How does a small protein grip a surface where exposed hydrophobic side chains sit among positive charges and hydrogen-bonding groups? It has to cover the greasy parts without stripping water from polar atoms and leaving them unpaired. That is the problem posed by this site on a bacterial ArsR family transcriptional regulator.

Target sequence: MDADKPICGRLPDSQFVELAVEVFGMLADATRVRIILALRDAGELSVNHLADILDKQPAAVSQHLAKLRLARIVATRQDGQRVFYRLENEHASRLVTDAIFQAEHSLGGTPRHHHASATAETEASA

The binder is an 89-residue minibinder that faces the target with helices 1 and 4.

Starting sequence: SGELEELAKNVYLIARDQAEFAKDDDERDVWEFLRDKAKEAEDKFKAGDEGAREFFKNAMYAFRREAKKKGKFNDFIEDLIKIILRKIN

Computed backbone of the complex, before any changes:
Amino acid sequence: MDADKPICGRLPDSQFVELAVEVFGMLADATRVRIILALRDAGELSVNHLADILDKQPAAVSQHLAKLRLARIVATRQDGQRVFYRLENEHASRLVTDAIFQAEHSLGGTPRHHHASATAETEASA
Amino acid sequence: SGELEELAKNVYLIARDQAEFAKDDDERDVWEFLRDKAKEAEDKFKAGDEGAREFFKNAMYAFRREAKKKGKFNDFIEDLIKIILRKIN
């Protein structure tokens, strides 16, 4: 990848557009959105802990995590036999949060959980 | 080089986790096959083996064949193989 080209407020190079589309594809799943929010709020979680929070089978959560890992949205840390997942950075969670705010606007109300509701929903779901 | 080594390491860890959650011996065998091939690929990339990329690509095709032979090929495996092959090339 050649990173030397200047970006003068025009459209990005086509390769970055295609990569962005792949990111949106990863975010277009309710379970993966919930995984991202849970990791944002907790920092690190194991597959079993995520499965408990999401009320999903660990095997199903593990498959979503595999896709998120290949997309570099999550990273892992090993502690003995256990694997813990964390967000690679803040970008996926920011995108998800903005999408939620947009969805709240589509319901035609004043969002009641601007900053605290995203955290509260994740805590209530845990 | 470093990018493909990291990919192989990630594939190894994914396959290891999937083997852990496998519901029967055939499913576990399929994922352990990928786990072992990904570890070999990772080691080849670490050693600067010029054949590592081709080995990894062929390992993904072999994984597809192994999954089909054992009756374990599914949409998740298909998606994984497509993503990994695209990243290899």

All structures and binding outcomes here are computed, and none has been checked by experiment. Each trial makes one or more swaps in the working design, meaning the best binder so far, and is compared with it.

Up, down or flat: binding after Leu7Val/Ile14Leu? On binder helix 1, Leu7 grazes target Leu70, and Ile14 rests against target Ala66, Arg69 and Leu70.

Prediction: Up, by a wide margin, and both swaps enter the working design. Val7 still grazes target Leu70, while Leu14 settles against target Gln63 and Ala66. Binder Lys9, Asn10 and Arg16 gain hydrogen bonds to target Gln78, Arg69 and Gln81, respectively. The altered branching may seat the helix better, though neither swap can be credited alone.

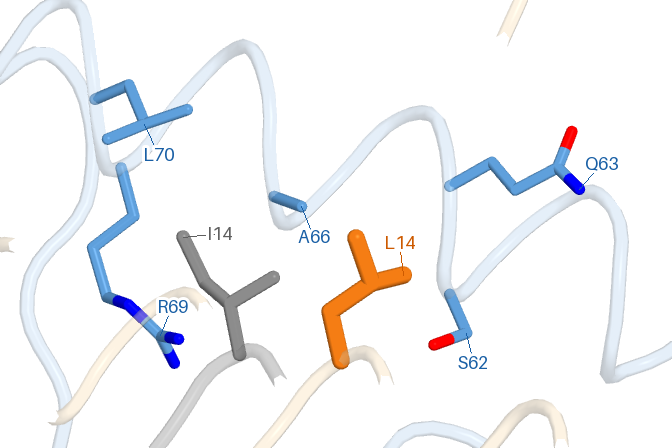
Ile14Leu, with the old side chain gray, the new one orange, and target residues including Gln63, Ala66 and Leu70 blue. These views use one predicted model apiece and draw its polar contacts as dashes; the text goes by what most predictions agree on, which may be fewer bonds.

Would the binder hold more firmly with Arg16Met? Its Arg16, on helix 1, hydrogen-bonds to the backbone and side chain of Gln81 in a target loop.

Prediction: No, less firmly. Met16 finds no lasting partner, and although contacts elsewhere are both gained and lost, the likely cost is that methionine cannot donate arginine's hydrogen bonds.

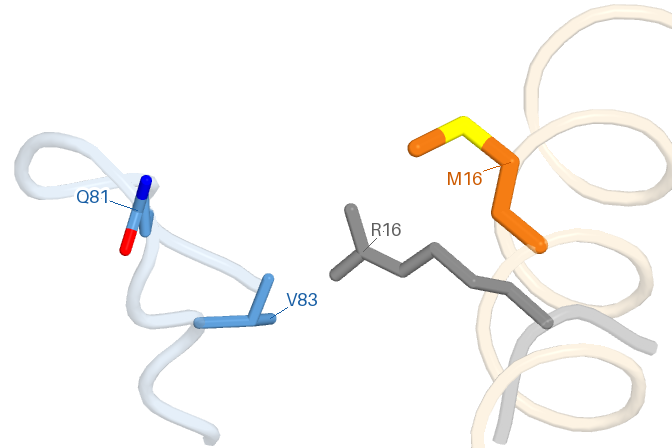
Arg16Met beside target Gln81 and Val83.

How would a binder carrying Arg16Thr/Lys87Val fare? Its Arg16 holds target Gln81, while Lys87, on helix 4, lies against target Leu70 and hydrogen-bonds to that residue's backbone.

Prediction: Likely worse than the working design. Neither replacement keeps a steady contact. Both are probably too short to reach, but their shares of the loss cannot be separated.

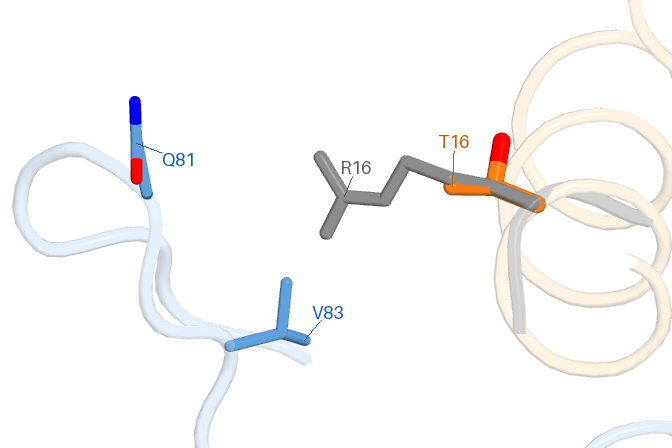
Arg16Thr beside target Gln81 and Val83.

Does binding go up, go down or stay flat after Phe21Arg/Asp79Glu? Binder Phe21, on helix 1, covers target Val47, Pro58 and Ala59, and Asp79, on helix 4, forms a salt bridge with target Lys67.

Prediction: Sharply down. No reliable bound arrangement emerges, so there are no new contacts to interpret. Putting a charge against a nonpolar patch is a plausible cause, but Glu79 may contribute.

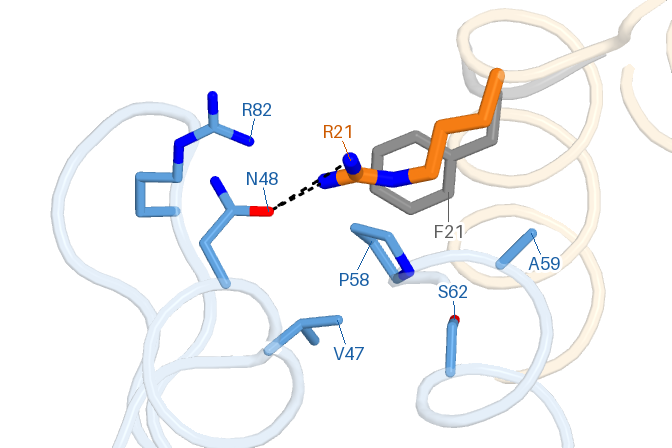
Phe21Arg with target residues including Val47, Pro58, Ala59 and Arg82.

Would Leu13Lys give a firmer hold? Binder Leu13, on helix 1, only brushes target Arg69, Gln78 and Val83.

Prediction: No, a much weaker one. Lys13 presses its positive charge close to target Arg69, and binder Asn10 loses a hydrogen bond to that arginine. Repulsion is the likely reason, which suggests that even a lightly touching position feels nearby charge.

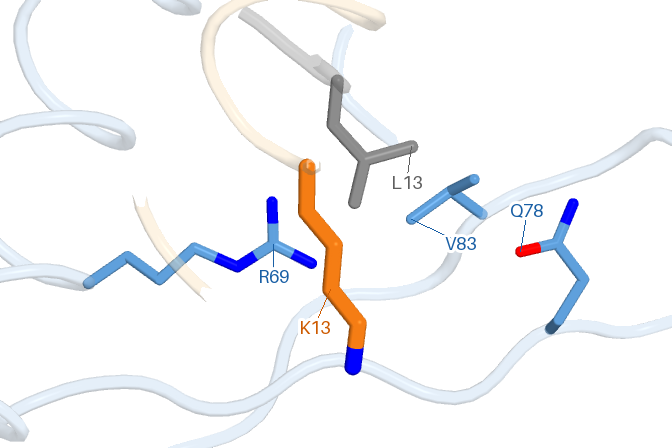
Leu13Lys among target Arg69, Gln78 and Val83.

Were the binder to carry Lys9Asp, how would it compare? Its Lys9, on helix 1, hydrogen-bonds to Gln78 in a target strand.

Prediction: Likely better, and Asp9 joins the working design. Both Asp9 and binder Glu6 now form salt bridges with target Arg69, and binder Val7 closes onto target Leu70. Turning a positive charge negative beside the arginine apparently outweighs the hydrogen bonds lost at binder positions 9, 10 and 87.

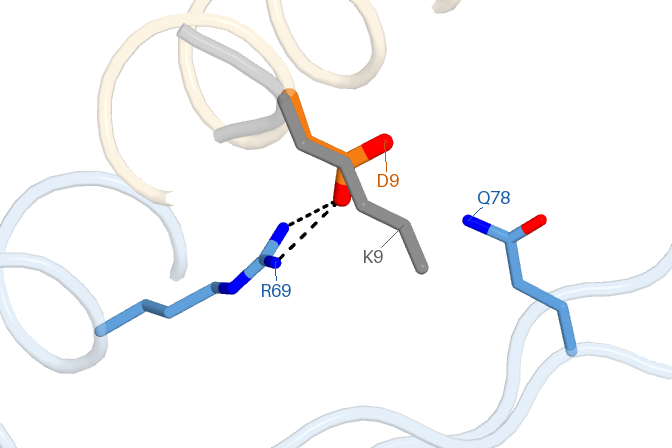
Lys9Asp with target Arg69 and Gln78.

Up, down or flat: binding after Phe21Ser? The binder's ring sits on target Val47, Pro58 and Ala59.

Prediction: Flat, so Phe21 stays. Ser21 only skims target Pro58 and Ala59, while binder Ile83 meets target Leu70 and binder Arg86 pairs with target Glu22. Either these gains compensate, or the ring matters less than its contacts suggest.

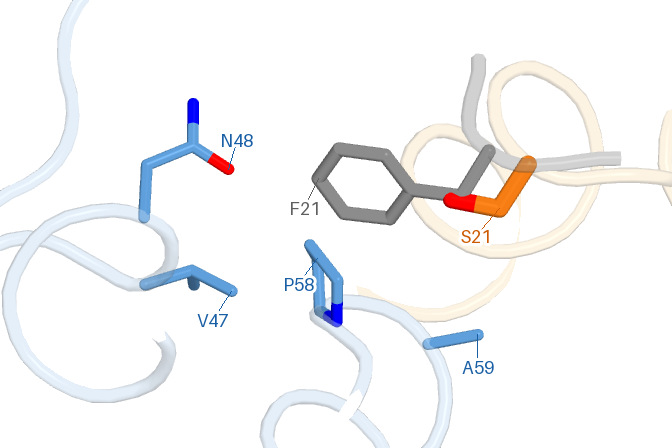
Phe21Ser near target Val47, Pro58 and Ala59.

Would the binder grip more tightly with Leu14Thr? Its Leu14 nestles against target Gln63 and Ala66.

Prediction: No, less tightly. Thr14 still touches target Ala66 and adds a hydrogen bond to Arg69, but that arginine loses its salt bridge to binder Glu6, which turns to target Arg72. The smaller, polar side chain probably fills the space less well and unsettles its neighbours.

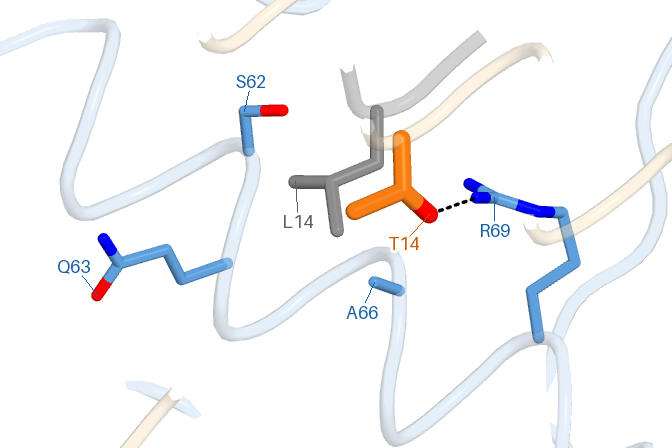
Leu14Thr with target Gln63, Ala66 and Arg69.

How would Glu6Asp/Gln18Leu fare? On binder helix 1, Glu6 pairs with target Arg69, and Gln18 hydrogen-bonds to target Ser62, Gln63 and the Ala59 backbone.

Prediction: Likely worse than the working design. Asp6 merely grazes target Arg72, and both salt bridges to target Arg69 disappear. Leu18 lies against target Ser62 and Gln63, but its side chain cannot hydrogen-bond. Shorter reach, lost polarity or both could be responsible.

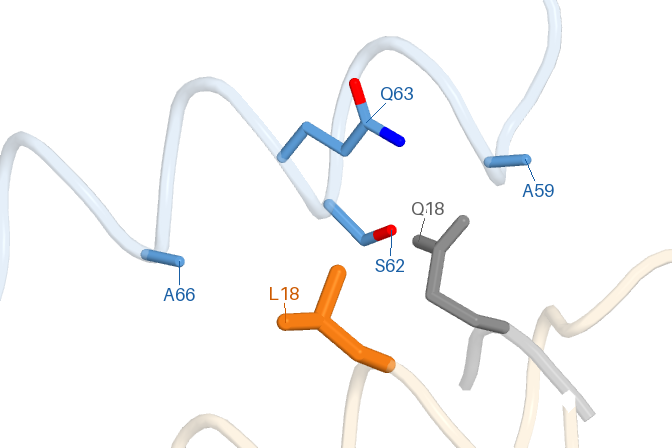
Gln18Leu facing target Ala59, Ser62 and Gln63.

Which way does binding move after Phe21Leu/Phe76Glu? Binder Phe21 covers target Val47, Pro58 and Ala59, while Phe76, on helix 4, leans on target Gln63 and Lys67.

Prediction: Down. Leu21 keeps target Pro58 and Ala59, whereas Glu76 hardly reaches its neighbours and makes no salt bridge with target Lys67. Since position 21 tolerates serine, losing the ring at 76 is the likelier cause, though it is not tested alone.

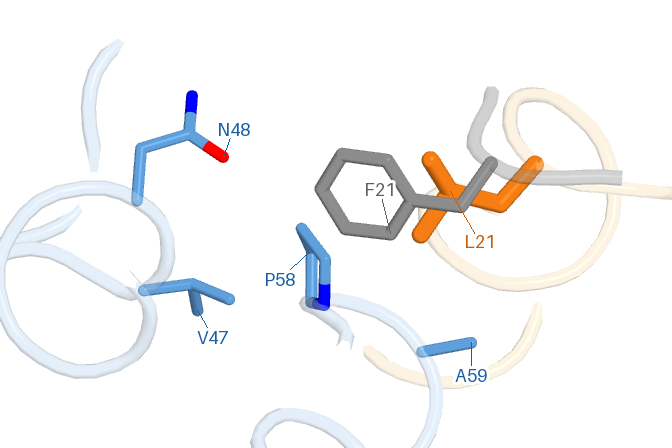
Phe21Leu near target Val47, Pro58 and Ala59.

Would Lys87Ile make the binder hold more firmly? In the working design, Lys87 rests on target Leu70 without its earlier hydrogen bond.

Prediction: No, about as firmly as before, and Lys87 stays. Ile87 makes only glancing contact with target Leu70 and nothing else shifts, suggesting that this packing contributes little.

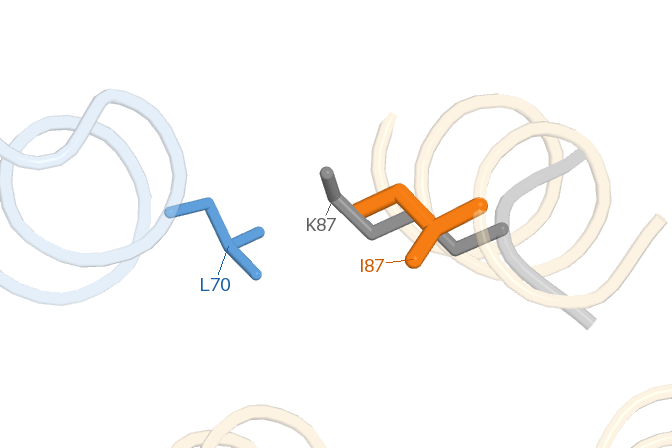
Lys87Ile beside target Leu70.

Were the binder to carry Leu14Phe/Ile84Val, how would it do? Its Leu14 meets target Gln63 and Ala66, and Ile84, on helix 4, meets target Leu70.

Prediction: Likely far worse. Phe14 spreads onto target Ser62 as well, binder Asp17 stops packing against that serine, and Val84 scarcely reaches target Leu70. Crowding at one position and a gap at the other may both contribute.

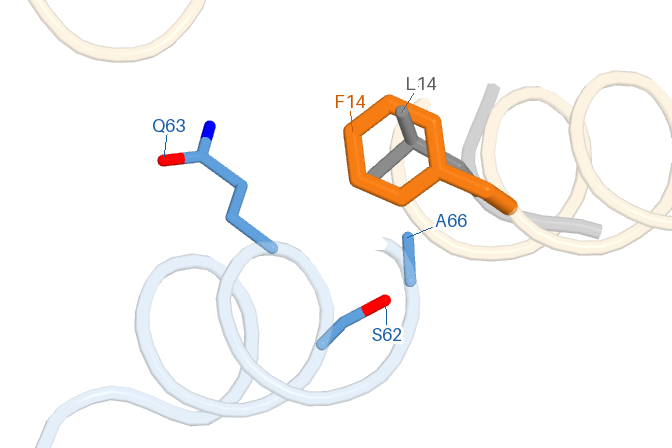
Leu14Phe facing target Ser62, Gln63 and Ala66.

Up, down or flat: binding after Val7Ile/Asn10Trp? Binder Val7 touches target Leu70, while Asn10 lies against target Arg69 and Leu70 and hydrogen-bonds to the target's Ala66 backbone.

Prediction: Steeply down. Ile7 has no stable contact. Trp10 covers target Ala66, Arg69 and Leu70 and hydrogen-bonds to target Tyr85, but the backbone bond and binder Asp9's salt bridge are gone. The added bulk may push helix 1 out of position.

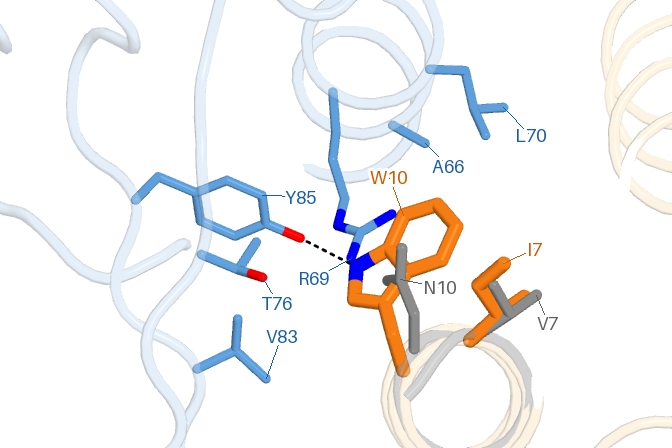
Val7Ile/Asn10Trp near target Ala66, Arg69, Leu70 and Tyr85, with the old binder laid onto the new pose.

Would the hold be firmer with Phe21Tyr? Binder Phe21 makes nonpolar contact with target Val47, Pro58 and Ala59.

Prediction: No, about the same, and the swap is not kept. Tyr21 stays on target Pro58 and Ala59 and trades contact with Val47 for a hydrogen bond to neighbouring Asn48, seemingly an even exchange.

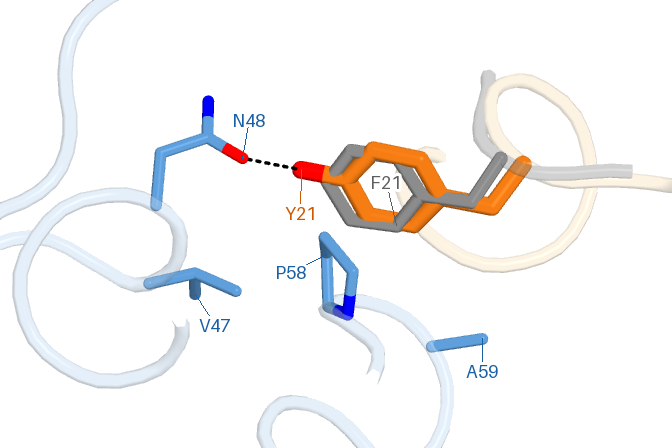
Phe21Tyr with target Val47, Asn48, Pro58 and Ala59.

How would Arg16Phe compare with the working design? Binder Arg16 still hydrogen-bonds to target Gln81.

Prediction: Likely much worse. Phe16 only brushes that glutamine, and binder Glu6 and Asp9 lose their salt bridges to target Arg69. As with methionine and threonine, the link to the loop disappears, which suggests that arginine helps position the whole helix.

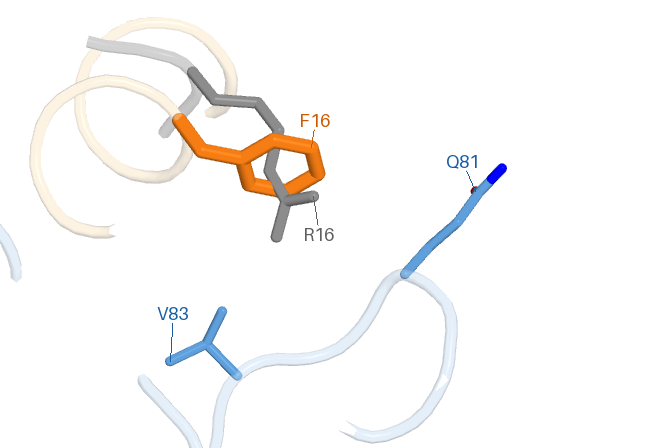
Arg16Phe beside target Gln81 and Val83.

Does binding rise, fall or stay level after Asp17Ser/Gln18Val? Both helix 1 residues hydrogen-bond to target Ser62, and Gln18 also bonds to target Gln63 and the Ala59 backbone.

Prediction: It falls a long way. The binder cannot be placed on the target with confidence, so its new contacts are unknown. Shortening both side chains and making one nonpolar plausibly dismantles the hydrogen-bond network.

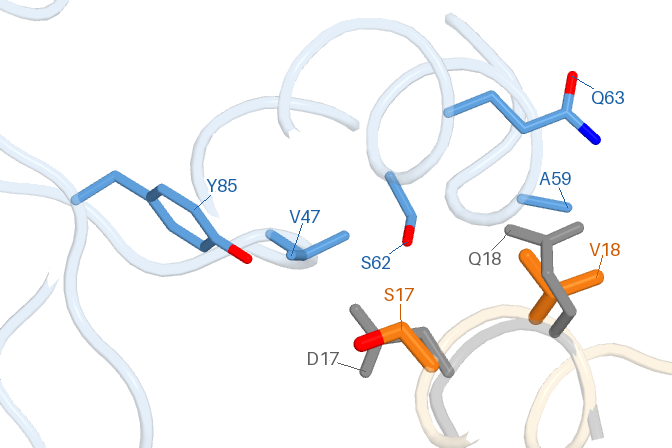
Asp17Ser/Gln18Val near target Ala59, Ser62 and Gln63, with the variant laid onto the earlier design's pose.

Would the binder hold more firmly with Glu6Trp/Asn10Phe? Its Glu6 pairs with target Arg69, and its Asn10 bonds to the backbone of target Ala66.

Prediction: No, less firmly. Both rings lie on target Arg69 and Leu70, with Trp6 also reaching target Arg72 and Phe10 target Ala66. Broad aromatic contact apparently fails to repay the lost salt bridge and hydrogen bond.

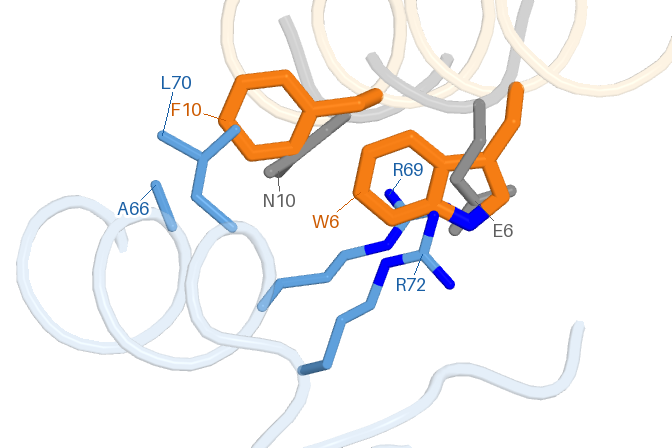
Glu6Trp/Asn10Phe with target Ala66, Arg69, Leu70 and Arg72.

How would a binder with Leu14Gln/Phe76Tyr fare? Its Leu14 contacts target Gln63 and Ala66, and its Phe76 contacts target Gln63 and Lys67.

Prediction: Likely worse. Gln14 keeps leucine's contacts and hydrogen-bonds to target Ser62, but binder Gln18 loses its bonds to target Ser62 and Gln63. The two binder glutamines may be competing, although Tyr76 also slips off target Lys67 and could share the blame.

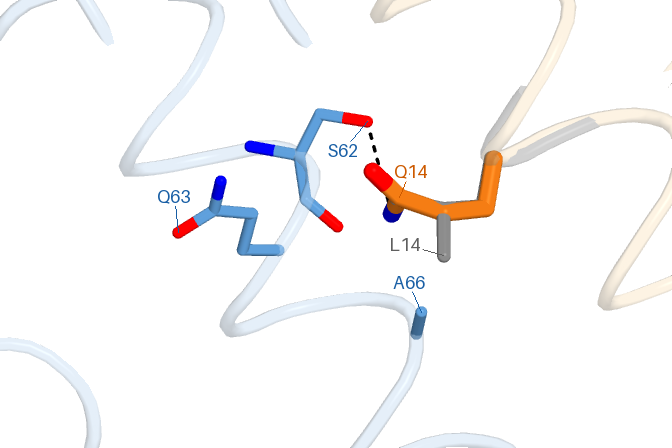
Leu14Gln facing target Ser62, Gln63 and Ala66.

Up, down or flat: binding after Asn10Thr/Phe76Trp? Binder Asn10 bonds to the target's Ala66 backbone, and binder Phe76 lies along target Gln63 and Lys67.

Prediction: Flat, so neither swap is kept. Thr10 fits against target Ala66, Arg69 and Leu70 and hydrogen-bonds to the arginine, while Trp76 preserves the old ring's contacts. A compact polar residue and an aromatic one seem to do much the same jobs as before.

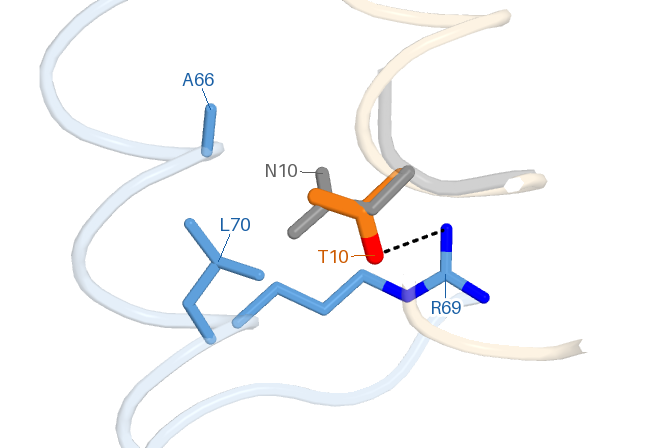
Asn10Thr with target Ala66, Arg69 and Leu70.

The best design overall carries Leu7Val/Lys9Asp/Ile14Leu. Its interface is confidently modelled, and it is predicted to bind far better than the starting design.

Final sequence: SGELEEVADNVYLLARDQAEFAKDDDERDVWEFLRDKAKEAEDKFKAGDEGAREFFKNAMYAFRREAKKKGKFNDFIEDLIKIILRKIN

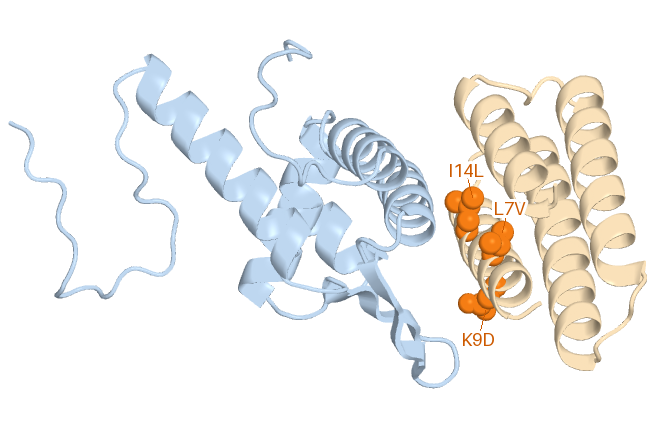
The whole final complex, with the target pale blue, the binder pale orange, and side chains that differ from the start as orange spheres.

What does this target want from a binder? The predictions favor an interface carried mainly by helix 1. Binder Glu6 and Asp9 offer negative charge to target Arg69, Val7 and a compact polar residue at 10 meet target Leu70, and Leu14 supplies a medium-sized nonpolar side chain against target Gln63 and Ala66. Further along, binder Arg16 reaches target Gln81, while binder Asp17 and Gln18 hydrogen-bond around target Ser62. Helix 4 appears to add support through an aromatic ring at 76 and isoleucine at 84. The evidence is clearest for binder positions 9, 13, 14 and 16, where single swaps change the outcome; the other preferences rest on paired swaps.

Binder position 21 accepts serine or tyrosine, and 87 accepts isoleucine, with little predicted change. The predictions argue against positive charge beside target Arg69, against replacing binder Arg16, and against threonine at 14. More tentatively, they disfavor bulky rings at 10 or 14, arginine at 21, glutamate at 76, and giving up the hydrogen bonds of binder Gln18 for nonpolar contact.